# Supplementary Note: Sequential Mutation of a Nanobody Against the LeuA Dimerisation Domain

The target was the allosteric (dimerisation) domain of 2-isopropylmalate synthase LeuA from Alphaproteobacteria.

Target sequence: MRRYAVYIDEMRLVDFKVRILNSGTEAVTRVTIESMDGEGRSWRTIGVNANIVVASLEALLDAVNYKLLRDGASADPESKPA

Starting nanobody sequence: EVQLVESGGGLVEAGGSLRLSCVASGLDFEFLHMAWFRQVPGQEREFVSHISAAGRFTYYADSVKGRFTISRDNAKNAMYLQMNELKPDDTAVYYCAATLFNFDDVDNPDRYMFWGQGTQVTVSS

The predicted pose of the binder on its target:
């Protein structure tokens, strides 16, 4: 059984929202992604970029990386405590 | 290993001003989304303010909006909270908090991964 596969399989995306933000002289796209684990805990991450694809990737990467870090998978085994 | 150290708390009369500072070490500050929370003994932590990693977006609790200003100086690895028009209800321990991820619910303390030890702010009437 792979640890990363177990952590990822317990995650799904349950909402995706897009808004245009105007901040002074610039307009950007704000993407919100809501994710849920197998225990029903949810979290919402955002990405902000003029390009909606980049904003979506930023929100998604944060959602996945938070899940992995929260659940204790992914620490570089070579980094420190050993 | 990430350490957040608050300073600038103290005793001030109602209507006065204080400036809180939070200095971070042990991680690249430019990647940290930062917030201030406050807590009165016997109560849950209350969201005060949040600033995004690049400083581009700021958020405030309704109770402090217009009176408090959050800012950051990434060159100094520091975040600040300028508190004006202080009221006795602002009396609390103020905590610096940080997270690596850009959450929508910035007022949720469970999203923050690193916390300072707190600095006391006391506003006398």
């Amino acid at each position: 059984m792979r640890r990363y596969a177990v952590y990822i399989d317990e995650m799904r995306l349950v909402d995706f929202k897009v808004r245009i933000l105007n901040s002074g002289t610039e307009a950007v796209t704000r993407v919100t992604i809501e994710s849920m684990d197998g225990e029903g805990r949810s979290w919402r991450t955002i990405g902000v970029n003029a390009n909606i694809v980049v904003a979506s990737l930023e929100a998604l990467l944060d959602a996945v990386n938070y899940k992995l870090l929260r659940d204790g998978a992914s620490a570089d085994p070579e980094s420190k405590p050993a | 290993e990430v350490q957040l150290v608050e300073s600038g708390g103290g005793l001030v009369e109602a209507g006065g001003s204080l400036r809180l500072s939070c200095v971070a070490s042990g991680l690249d500050f430019e990647f940290l989304h930062m917030a201030w929370f406050r807590q009165v003994p016997g109560q849950e932590r209350e969201f005060v303010s949040h600033i995004s990693a690049a400083g581009r977006f700021t958020y405030y609790a309704d109770s402090v909006k217009g009176r408090f200003t959050i800012s950051r100086d990434n060159a100094k690895n520091a975040m600040y909270l300028q508190m004006n028009e202080l009221k006795p209800d602002d009396t609390a321990v103020y905590y610096c908090a940080a997270t690596l991820f850009n959450f929508d619910d910035v007022d949720n303390p469970d999203r923050y991964m690193f916390w300072g030890q707190g600095t006391q702010v006391t506003v006398s009437s």

All structures and outcomes below were computed by a structure prediction model; none was measured in an assay. Residues are numbered sequentially along each chain.

## Design 1: isoleucine in place of Phe101

Phe101 sits in CDR3 of the nanobody. In the starting design its ring lay against Asp62, Asn65, Tyr66 and Leu69 on a target helix.

The isoleucine variant looked, by prediction, like a far worse binder than the running best, which stayed as it was. The model gave no reliable placement for Ile101, so its contacts could not be read. A likely reason is that isoleucine is smaller than phenylalanine and has no aromatic ring to cover this helix.

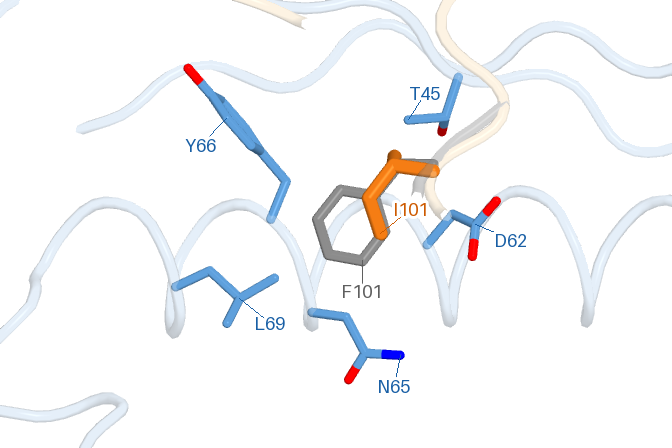
Isoleucine (orange) in place of the nanobody's Phe101 (gray), with target residues Thr45, Asp62, Asn65, Tyr66 and Leu69 in blue. Here and below, any dashes link polar atoms that lie close in one sampled model; only those that persist from model to model count as bonds in the text.

## Design 2: methionine in place of Asn102

Asn102, the next CDR3 residue, paired backbone to backbone with target Ile46 and also packed against it. Its backbone made a further hydrogen bond to target Asp62.

Once methionine was in the sequence, predicted affinity was lower, and the mutation was dropped. Met102 kept every one of these contacts. The visible change was next door, where the nanobody's Asp104 lost its salt bridge with target Arg30 and its packing on target Thr32. The longer methionine side chain may have disturbed the neighboring loop, though this is only an inference.

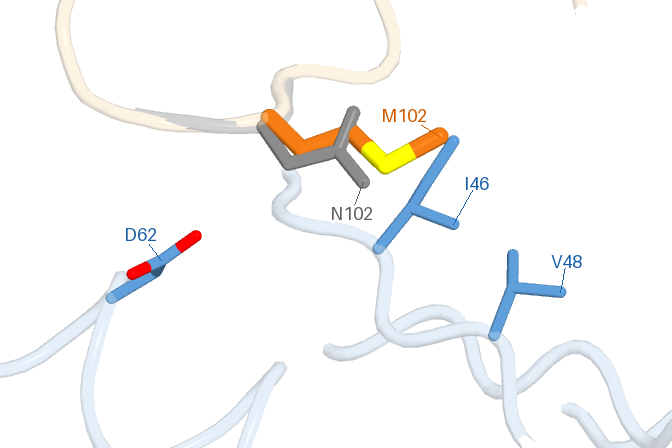
Methionine in place of the nanobody's Asn102, with target residues Ile46, Val48 and Asp62.

## Design 3: asparagine in place of Phe103, glycine in place of Asp104 and tyrosine in place of Asp110

All three residues sit in CDR3. Phe103 packed against target Trp43, Thr45 and Tyr66. Asp104 formed salt bridges with target Arg30 and Arg44, packed on Thr32, Arg44 and Ile46, and paired with Arg44 through the backbone. Asp110 made only slight contact with target Tyr66.

Together, the mutations were predicted to leave the nanobody a far weaker binder, and the running best stood. The new side chains had no dependable modelled position. The set removed both an aromatic ring and a negative charge facing two arginines, which probably hurt, but the three effects cannot be separated.

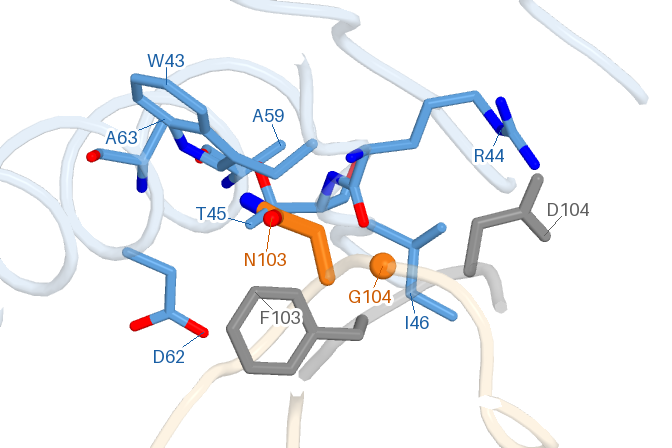
Asparagine in place of Phe103 and glycine in place of Asp104, laid onto the earlier design's pose, with target residues Trp43, Arg44, Thr45, Ile46, Ala59, Asp62 and Ala63.

## Design 4: glutamate in place of Asp104

Here Asp104, with the contacts just described, was changed alone. Glutamate keeps the negative charge on a longer side chain.

The glutamate variant looked like a better binder than the running best in the prediction, and Glu104 was carried forward. It kept the backbone pairing and the salt bridge with target Arg44, and still packed on Arg44 and Ile46. The salt bridge with Arg30 and the contact with Thr32 were gone, so the contact pattern does not explain the gain. The extra length may simply suit Arg44 better.

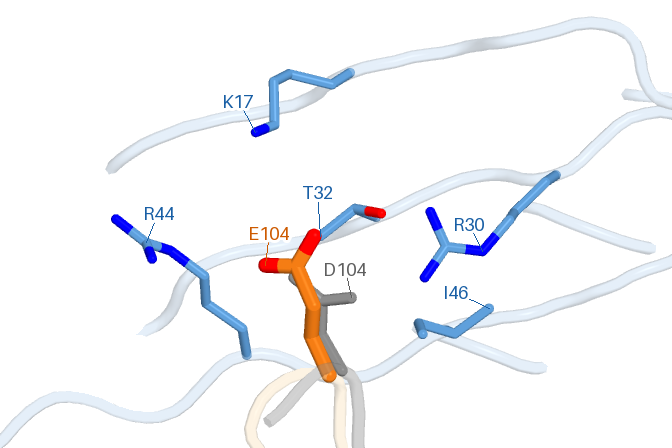
Glutamate in place of the nanobody's Asp104, with target residues Lys17, Arg30, Thr32, Arg44 and Ile46.

## Design 5: isoleucine in place of Phe101

The mutation of Design 1 was repeated with Glu104 present. Phe101 still packed on target Asp62, Asn65, Tyr66 and Leu69.

Once isoleucine was in the sequence, predicted affinity was far lower, and Phe101 was kept. Ile101 again had no trustworthy placement. The loss of ring and bulk remains the plainest explanation.

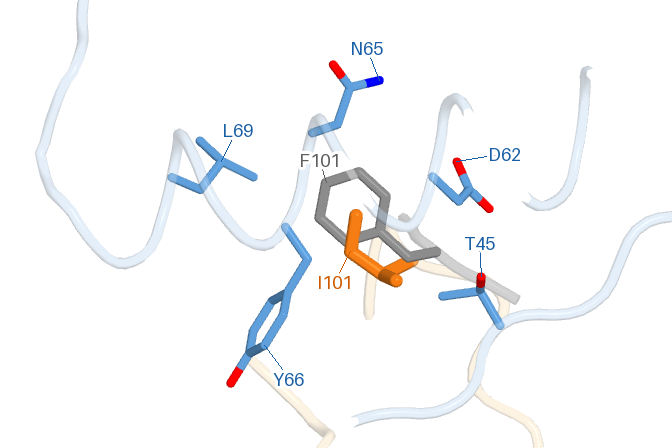
Isoleucine in place of the nanobody's Phe101 in the Glu104 background, with target residues Thr45, Asp62, Asn65, Tyr66 and Leu69.

## Design 6: glutamate in place of Asp105

Asp105, beside Glu104 in CDR3, only grazed target Arg44.

The mutation was predicted to leave the nanobody a stronger binder, and Glu105 joined Glu104 in the running best. Its side chain formed a salt bridge with target Arg44, hydrogen-bonded to that residue's backbone, and packed on Trp43 and Arg44. Glu104 also regained a salt bridge with target Arg30. The longer acid probably reached an arginine that aspartate could not engage fully.

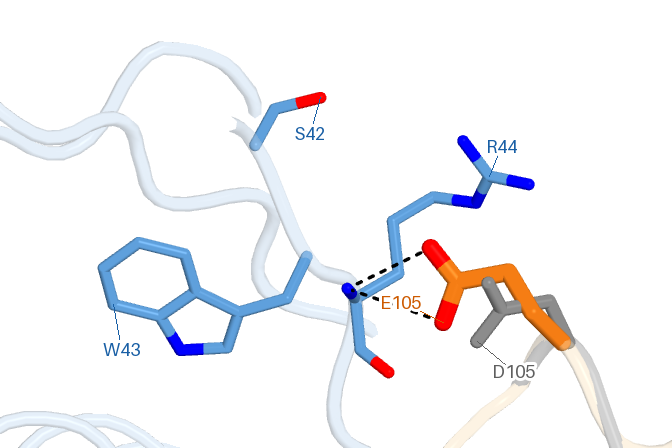
Glutamate in place of the nanobody's Asp105, with target residues Ser42, Trp43 and Arg44.

## Design 7: valine in place of Phe101, aspartate in place of Glu104 and threonine in place of Glu105

Phe101 covered the target helix as before. Glu104 bridged target Arg30 and Arg44, while Glu105 held Arg44 and packed on Trp43.

The triple variant looked like a far worse binder than the running best, according to the model, and was not carried forward. None of the three new residues was confidently placed. The set shortened one acid, removed another and replaced a ring with a small side chain. Any of these could weaken the interface, and the design does not show which did.

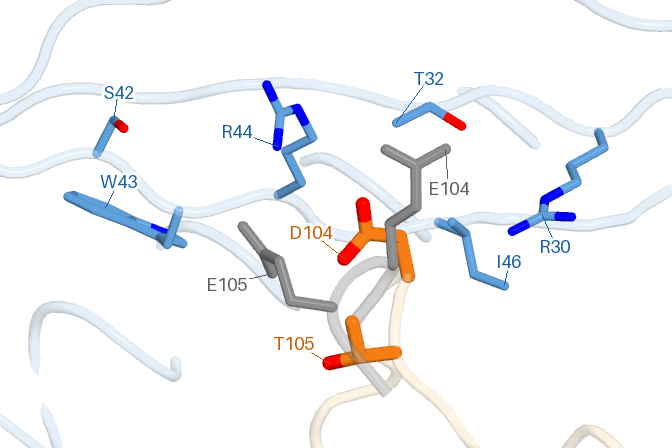
Aspartate in place of Glu104 and threonine in place of Glu105, with target residues Arg30, Thr32, Ser42, Trp43, Arg44 and Ile46.

## Design 8: isoleucine in place of Phe101

The single mutation was tested once more, now with both Glu104 and Glu105 in place. Phe101 had the same four target neighbors.

Once isoleucine was in the sequence, the prediction put affinity far lower, and the running best was unchanged. This time the pose was readable: Ile101 packed on target Asp62 and Tyr66 but no longer on Asn65 or Leu69. That fits a side chain too small to span the patch.

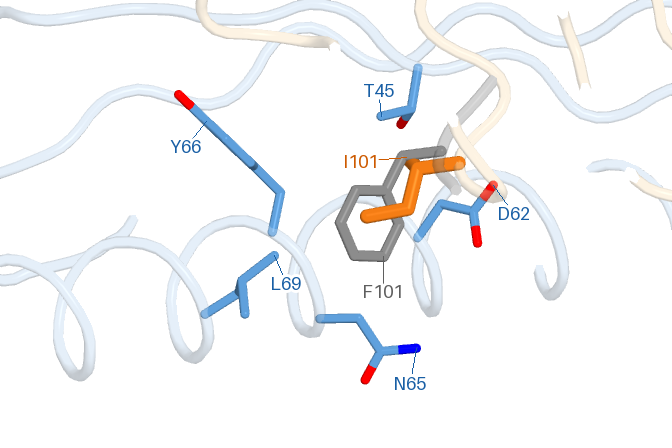
Isoleucine in place of the nanobody's Phe101 in the Glu104 and Glu105 background, with target residues Thr45, Asp62, Asn65, Tyr66 and Leu69.

## Design 9: arginine in place of Tyr59, alanine in place of Asn102 and alanine in place of Phe103

Tyr59, in CDR2, lightly touched target Arg30. Asn102 made its backbone bonds to target Ile46 and Asp62, and Phe103 packed on target Trp43, Thr45 and Tyr66.

These mutations were predicted to leave the nanobody a much weaker binder, and all three were dropped. No new contact could be read with confidence. Losing the Phe103 ring is a plausible cause, as is placing a positive charge near target Arg30, but the design cannot tell them apart.

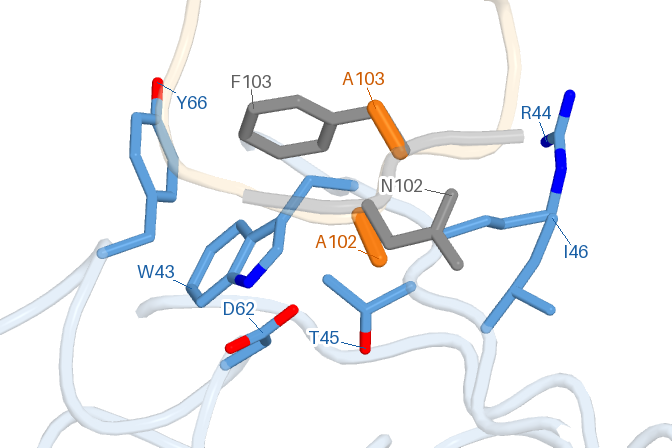
Alanine in place of both Phe103 and Asn102, laid onto the earlier design's pose, with target residues Trp43, Arg44, Thr45, Ile46, Asp62 and Tyr66.

## Design 10: asparagine in place of Arg56, tyrosine in place of Phe57 and leucine in place of Asn102

Arg56 and Phe57 sit in CDR2. Arg56 brushed target Val28 and Val48, and Phe57 packed on target Leu21 and Val48. Asn102 in CDR3 was bound to target Ile46 and Asp62 as before.

The triple variant looked, by prediction, like a better binder than the running best, and all three mutations were carried forward. The Asn56 side chain hydrogen-bonded to the backbone of target Val48 and packed on it. Tyr57 kept its earlier neighbors, added Arg30 and Ile46, and hydrogen-bonded to Arg30. Leu102 kept the contacts of Asn102. Glu104 lost its salt bridge with Arg30, and Glu105 kept only its salt bridge with Arg44. The new polar contacts from CDR2 may have outweighed these losses, though credit cannot be divided among the three.

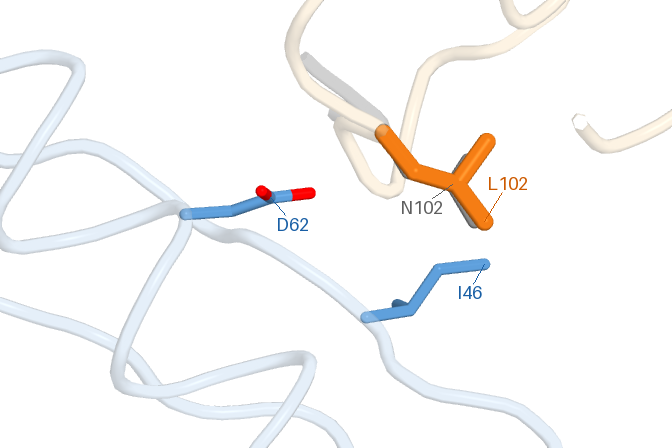
Leucine in place of the nanobody's Asn102, with target residues Ile46 and Asp62.

## Design 11: isoleucine in place of Phe101

The same mutation was now made beside Asn56, Tyr57 and Leu102. Phe101 still packed on target Asp62, Asn65, Tyr66 and Leu69.

Once isoleucine was in the sequence, predicted affinity was about unchanged, and Phe101 was retained. Ile101 touched target Asp62 and Tyr66, the same pair as in Design 8. The contacts at this position therefore do not explain the different outcome; the altered surroundings may have made the smaller side chain tolerable.

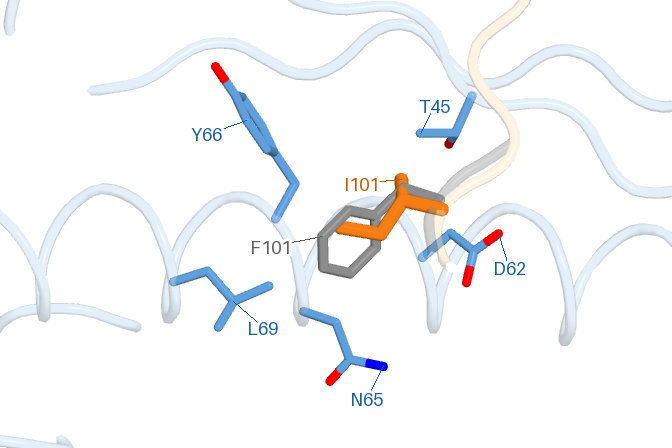
Isoleucine in place of the nanobody's Phe101 in the Asn56, Tyr57 and Leu102 background, with target residues Thr45, Asp62, Asn65, Tyr66 and Leu69.

## Design 12: phenylalanine in place of Tyr57, glycine in place of Glu104 and proline in place of Val106

Tyr57 packed on target Leu21, Arg30, Ile46 and Val48 and hydrogen-bonded to Arg30. Glu104 held target Arg44 by salt bridge and backbone pairing. Val106, in CDR3, had no lasting target contact.

The mutations were predicted to leave the nanobody a far weaker binder, and none was kept. The modelled pose was too uncertain to read. Glycine removed the charge facing target Arg44, a likely contributor, but the other two mutations may also have mattered.

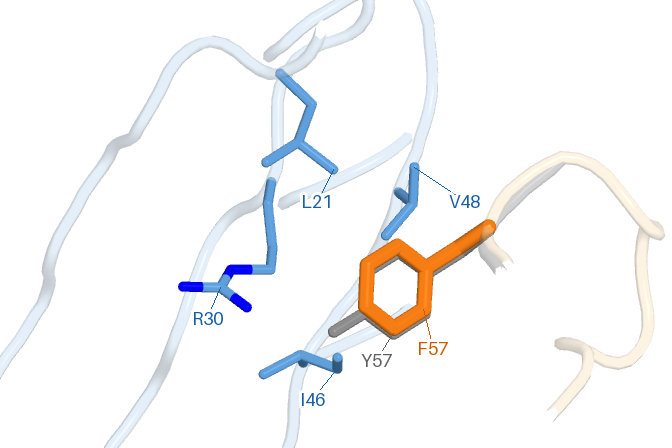
Phenylalanine in place of the nanobody's Tyr57, laid onto the earlier design's pose, with target residues Leu21, Arg30, Ile46 and Val48.

## Design 13: leucine in place of Phe31, valine in place of Leu100 and isoleucine in place of Phe101

Phe31, in CDR1, had no stable target contact, and Leu100, in CDR3, only skimmed target Asp62. Phe101 packed on the target helix.

The triple variant looked like neither a better nor a worse binder than the running best, as far as the model could tell, and the running best stood. Leu31 and Val100 behaved like the residues they replaced, and Ile101 packed on target Asp62, Asn65 and Tyr66. All three swaps stayed hydrophobic, which may be why little changed.

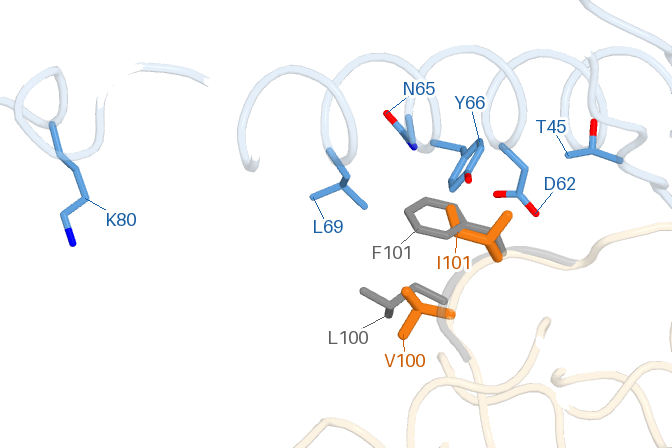
Isoleucine in place of Phe101 and valine in place of Leu100, with target residues Thr45, Asp62, Asn65, Tyr66, Leu69 and Lys80.

## Design 14: asparagine in place of Phe31, glutamate in place of Phe103 and arginine in place of Glu104

Phe31 made no steady contact. Phe103 packed on target Trp43, Thr45 and Tyr66, and Glu104 bridged target Arg44.

Once these mutations were in the sequence, predicted affinity was far lower, and they were discarded. No new contacts were reliably modelled. Arginine at position 104 would set positive charge against target Arg44, a probable source of repulsion, though the loss of the Phe103 ring cannot be excluded.

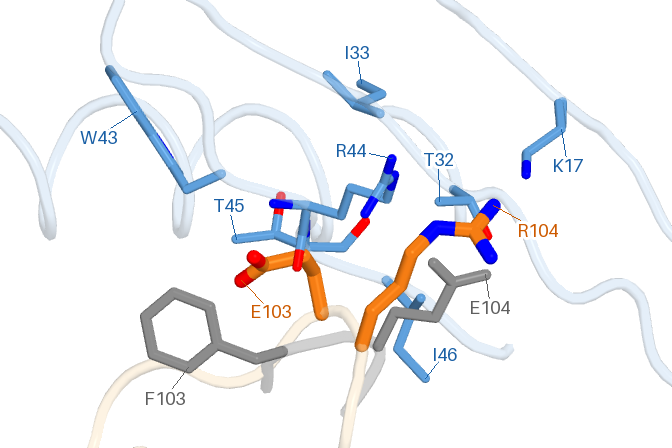
Glutamate in place of Phe103 and arginine in place of Glu104, laid onto the earlier design's pose, with target residues Lys17, Thr32, Ile33, Trp43, Arg44, Thr45 and Ile46.

## Design 15: methionine in place of Tyr57, arginine in place of Phe101 and glutamate in place of Phe103

These three aromatic residues covered much of the site: Tyr57 on target Leu21, Arg30, Ile46 and Val48, Phe101 on the helix, and Phe103 on Trp43, Thr45 and Tyr66.

The mutations were predicted to leave the nanobody a far weaker binder, and the running best was unchanged. The new residues had no secure placement. Putting charged side chains where two rings had packed is the likeliest problem, with the individual shares unknown.

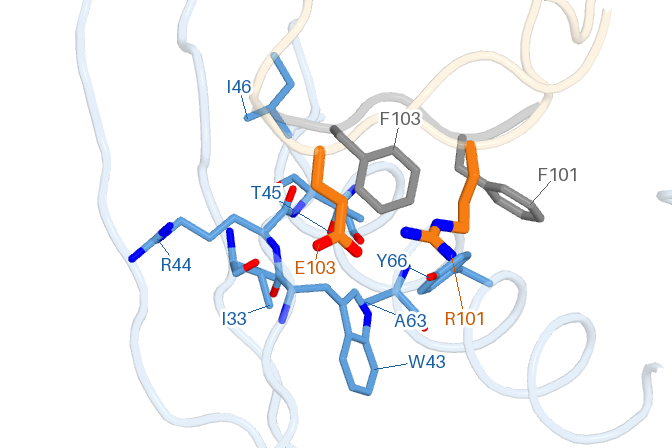
Arginine in place of Phe101 and glutamate in place of Phe103, laid onto the earlier design's pose, with target residues Ile33, Trp43, Arg44, Thr45, Ile46, Ala59, Ala63 and Tyr66.

## Design 16: serine in place of Asn56

Asn56, in CDR2, hydrogen-bonded through its side chain to the backbone of target Val48 and packed on that residue.

The serine variant looked like a far worse binder than the running best in the prediction, and Asn56 was kept. Ser56 lost the hydrogen bond and scarcely met Val48. Glu104 regained its salt bridge with target Arg30, evidently without making up the difference. Serine is shorter than asparagine and probably fell short of the target strand.

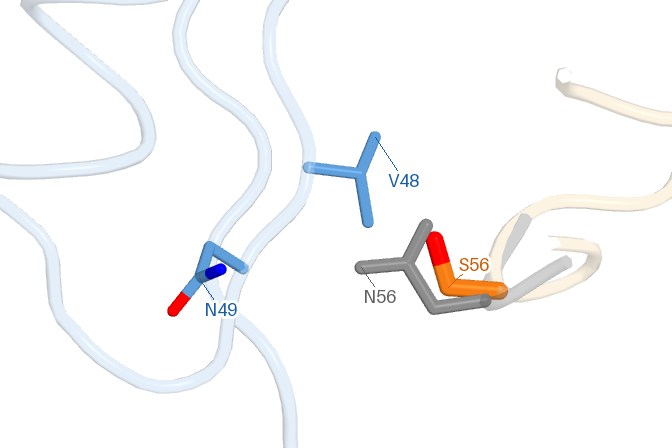
Serine in place of the nanobody's Asn56, with target residues Val48 and Asn49.

## Design 17: valine in place of Leu100

Leu100 made only marginal contact with target Asp62.

Once valine was in the sequence, predicted affinity was about unchanged, and Leu100 stayed. Val100 met Asp62 just as lightly. A small hydrophobic swap at a position contributing little contact would be expected to matter little.

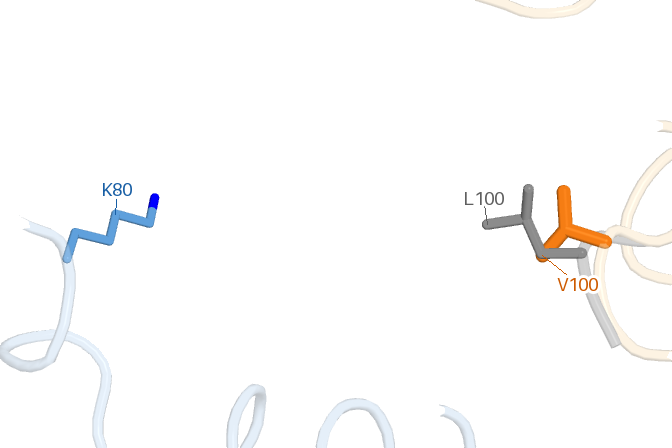
Valine in place of the nanobody's Leu100, with target residue Lys80.

## Design 18: leucine in place of Phe31

Phe31 in CDR1 had no steady contact with the target.

The mutation was predicted to leave the nanobody an about equally good binder, and Phe31 was retained. Leu31 made no steady contact either, consistent with a position outside the working interface.

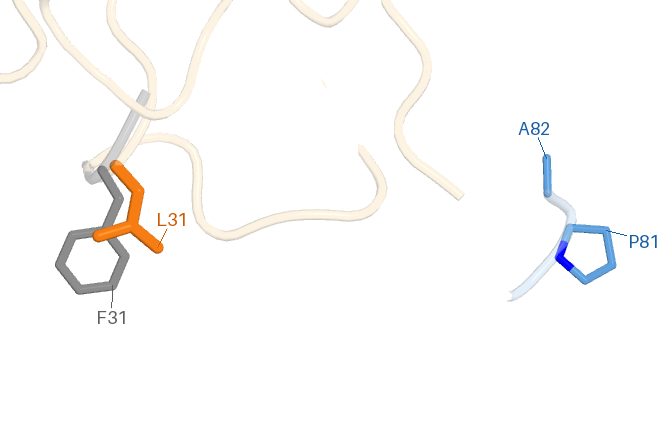
Leucine in place of the nanobody's Phe31, with target residues Pro81 and Ala82.

## Final design

The overall best was the running best from Design 10, carrying Asn56, Tyr57, Leu102, Glu104 and Glu105. It was predicted to bind far better than the starting nanobody, with moderate confidence in the modelled interface.

Final nanobody sequence: EVQLVESGGGLVEAGGSLRLSCVASGLDFEFLHMAWFRQVPGQEREFVSHISAAGNYTYYADSVKGRFTISRDNAKNAMYLQMNELKPDDTAVYYCAATLFLFEEVDNPDRYMFWGQGTQVTVSS

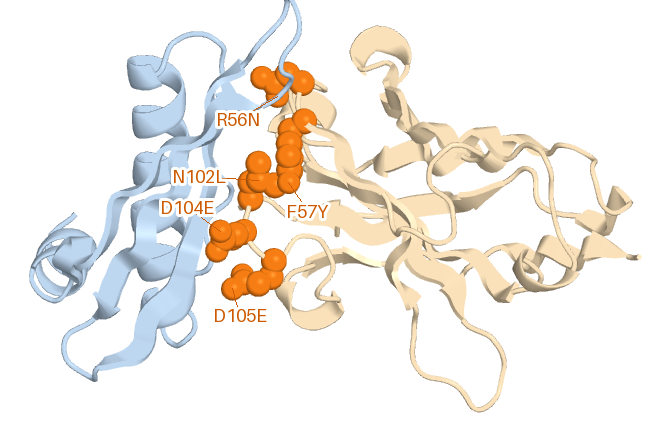
The whole final complex, with the target in pale blue, the nanobody in pale orange and the side chains that differ from the start as orange spheres.

## What this target wants from a binder

The predictions favored a CDR3 that combines aromatic packing with negative charge, supported by CDR2. At position 103, a phenylalanine against target Trp43, Thr45 and Tyr66 was worth keeping: asparagine, alanine and glutamate appeared only in far weaker designs, though always with other mutations. At position 101, phenylalanine was the safest choice for the helix around target Tyr66. Isoleucine alone was costly in three backgrounds but tolerated in the final one, while valine and arginine were tried only in weak combinations.

Positions 104 and 105 face target Arg44, and glutamate was favored over aspartate at each when tested alone. Glycine or arginine at 104 and threonine at 105 are best avoided, with the caution that each came in a mixed set. Position 102 worked mainly through its backbone; leucine belonged to a successful set, whereas methionine alone was unfavorable in the starting background.

In CDR2, position 56 needs a side chain that can reach the backbone of target Val48, as asparagine did and serine did not. Tyrosine at 57 adds a hydrogen bond to target Arg30 alongside its packing, but its separate value was never isolated. Positions 31 and 100 accepted conservative hydrophobic swaps with little predicted effect, so the predictions favor spending design effort elsewhere.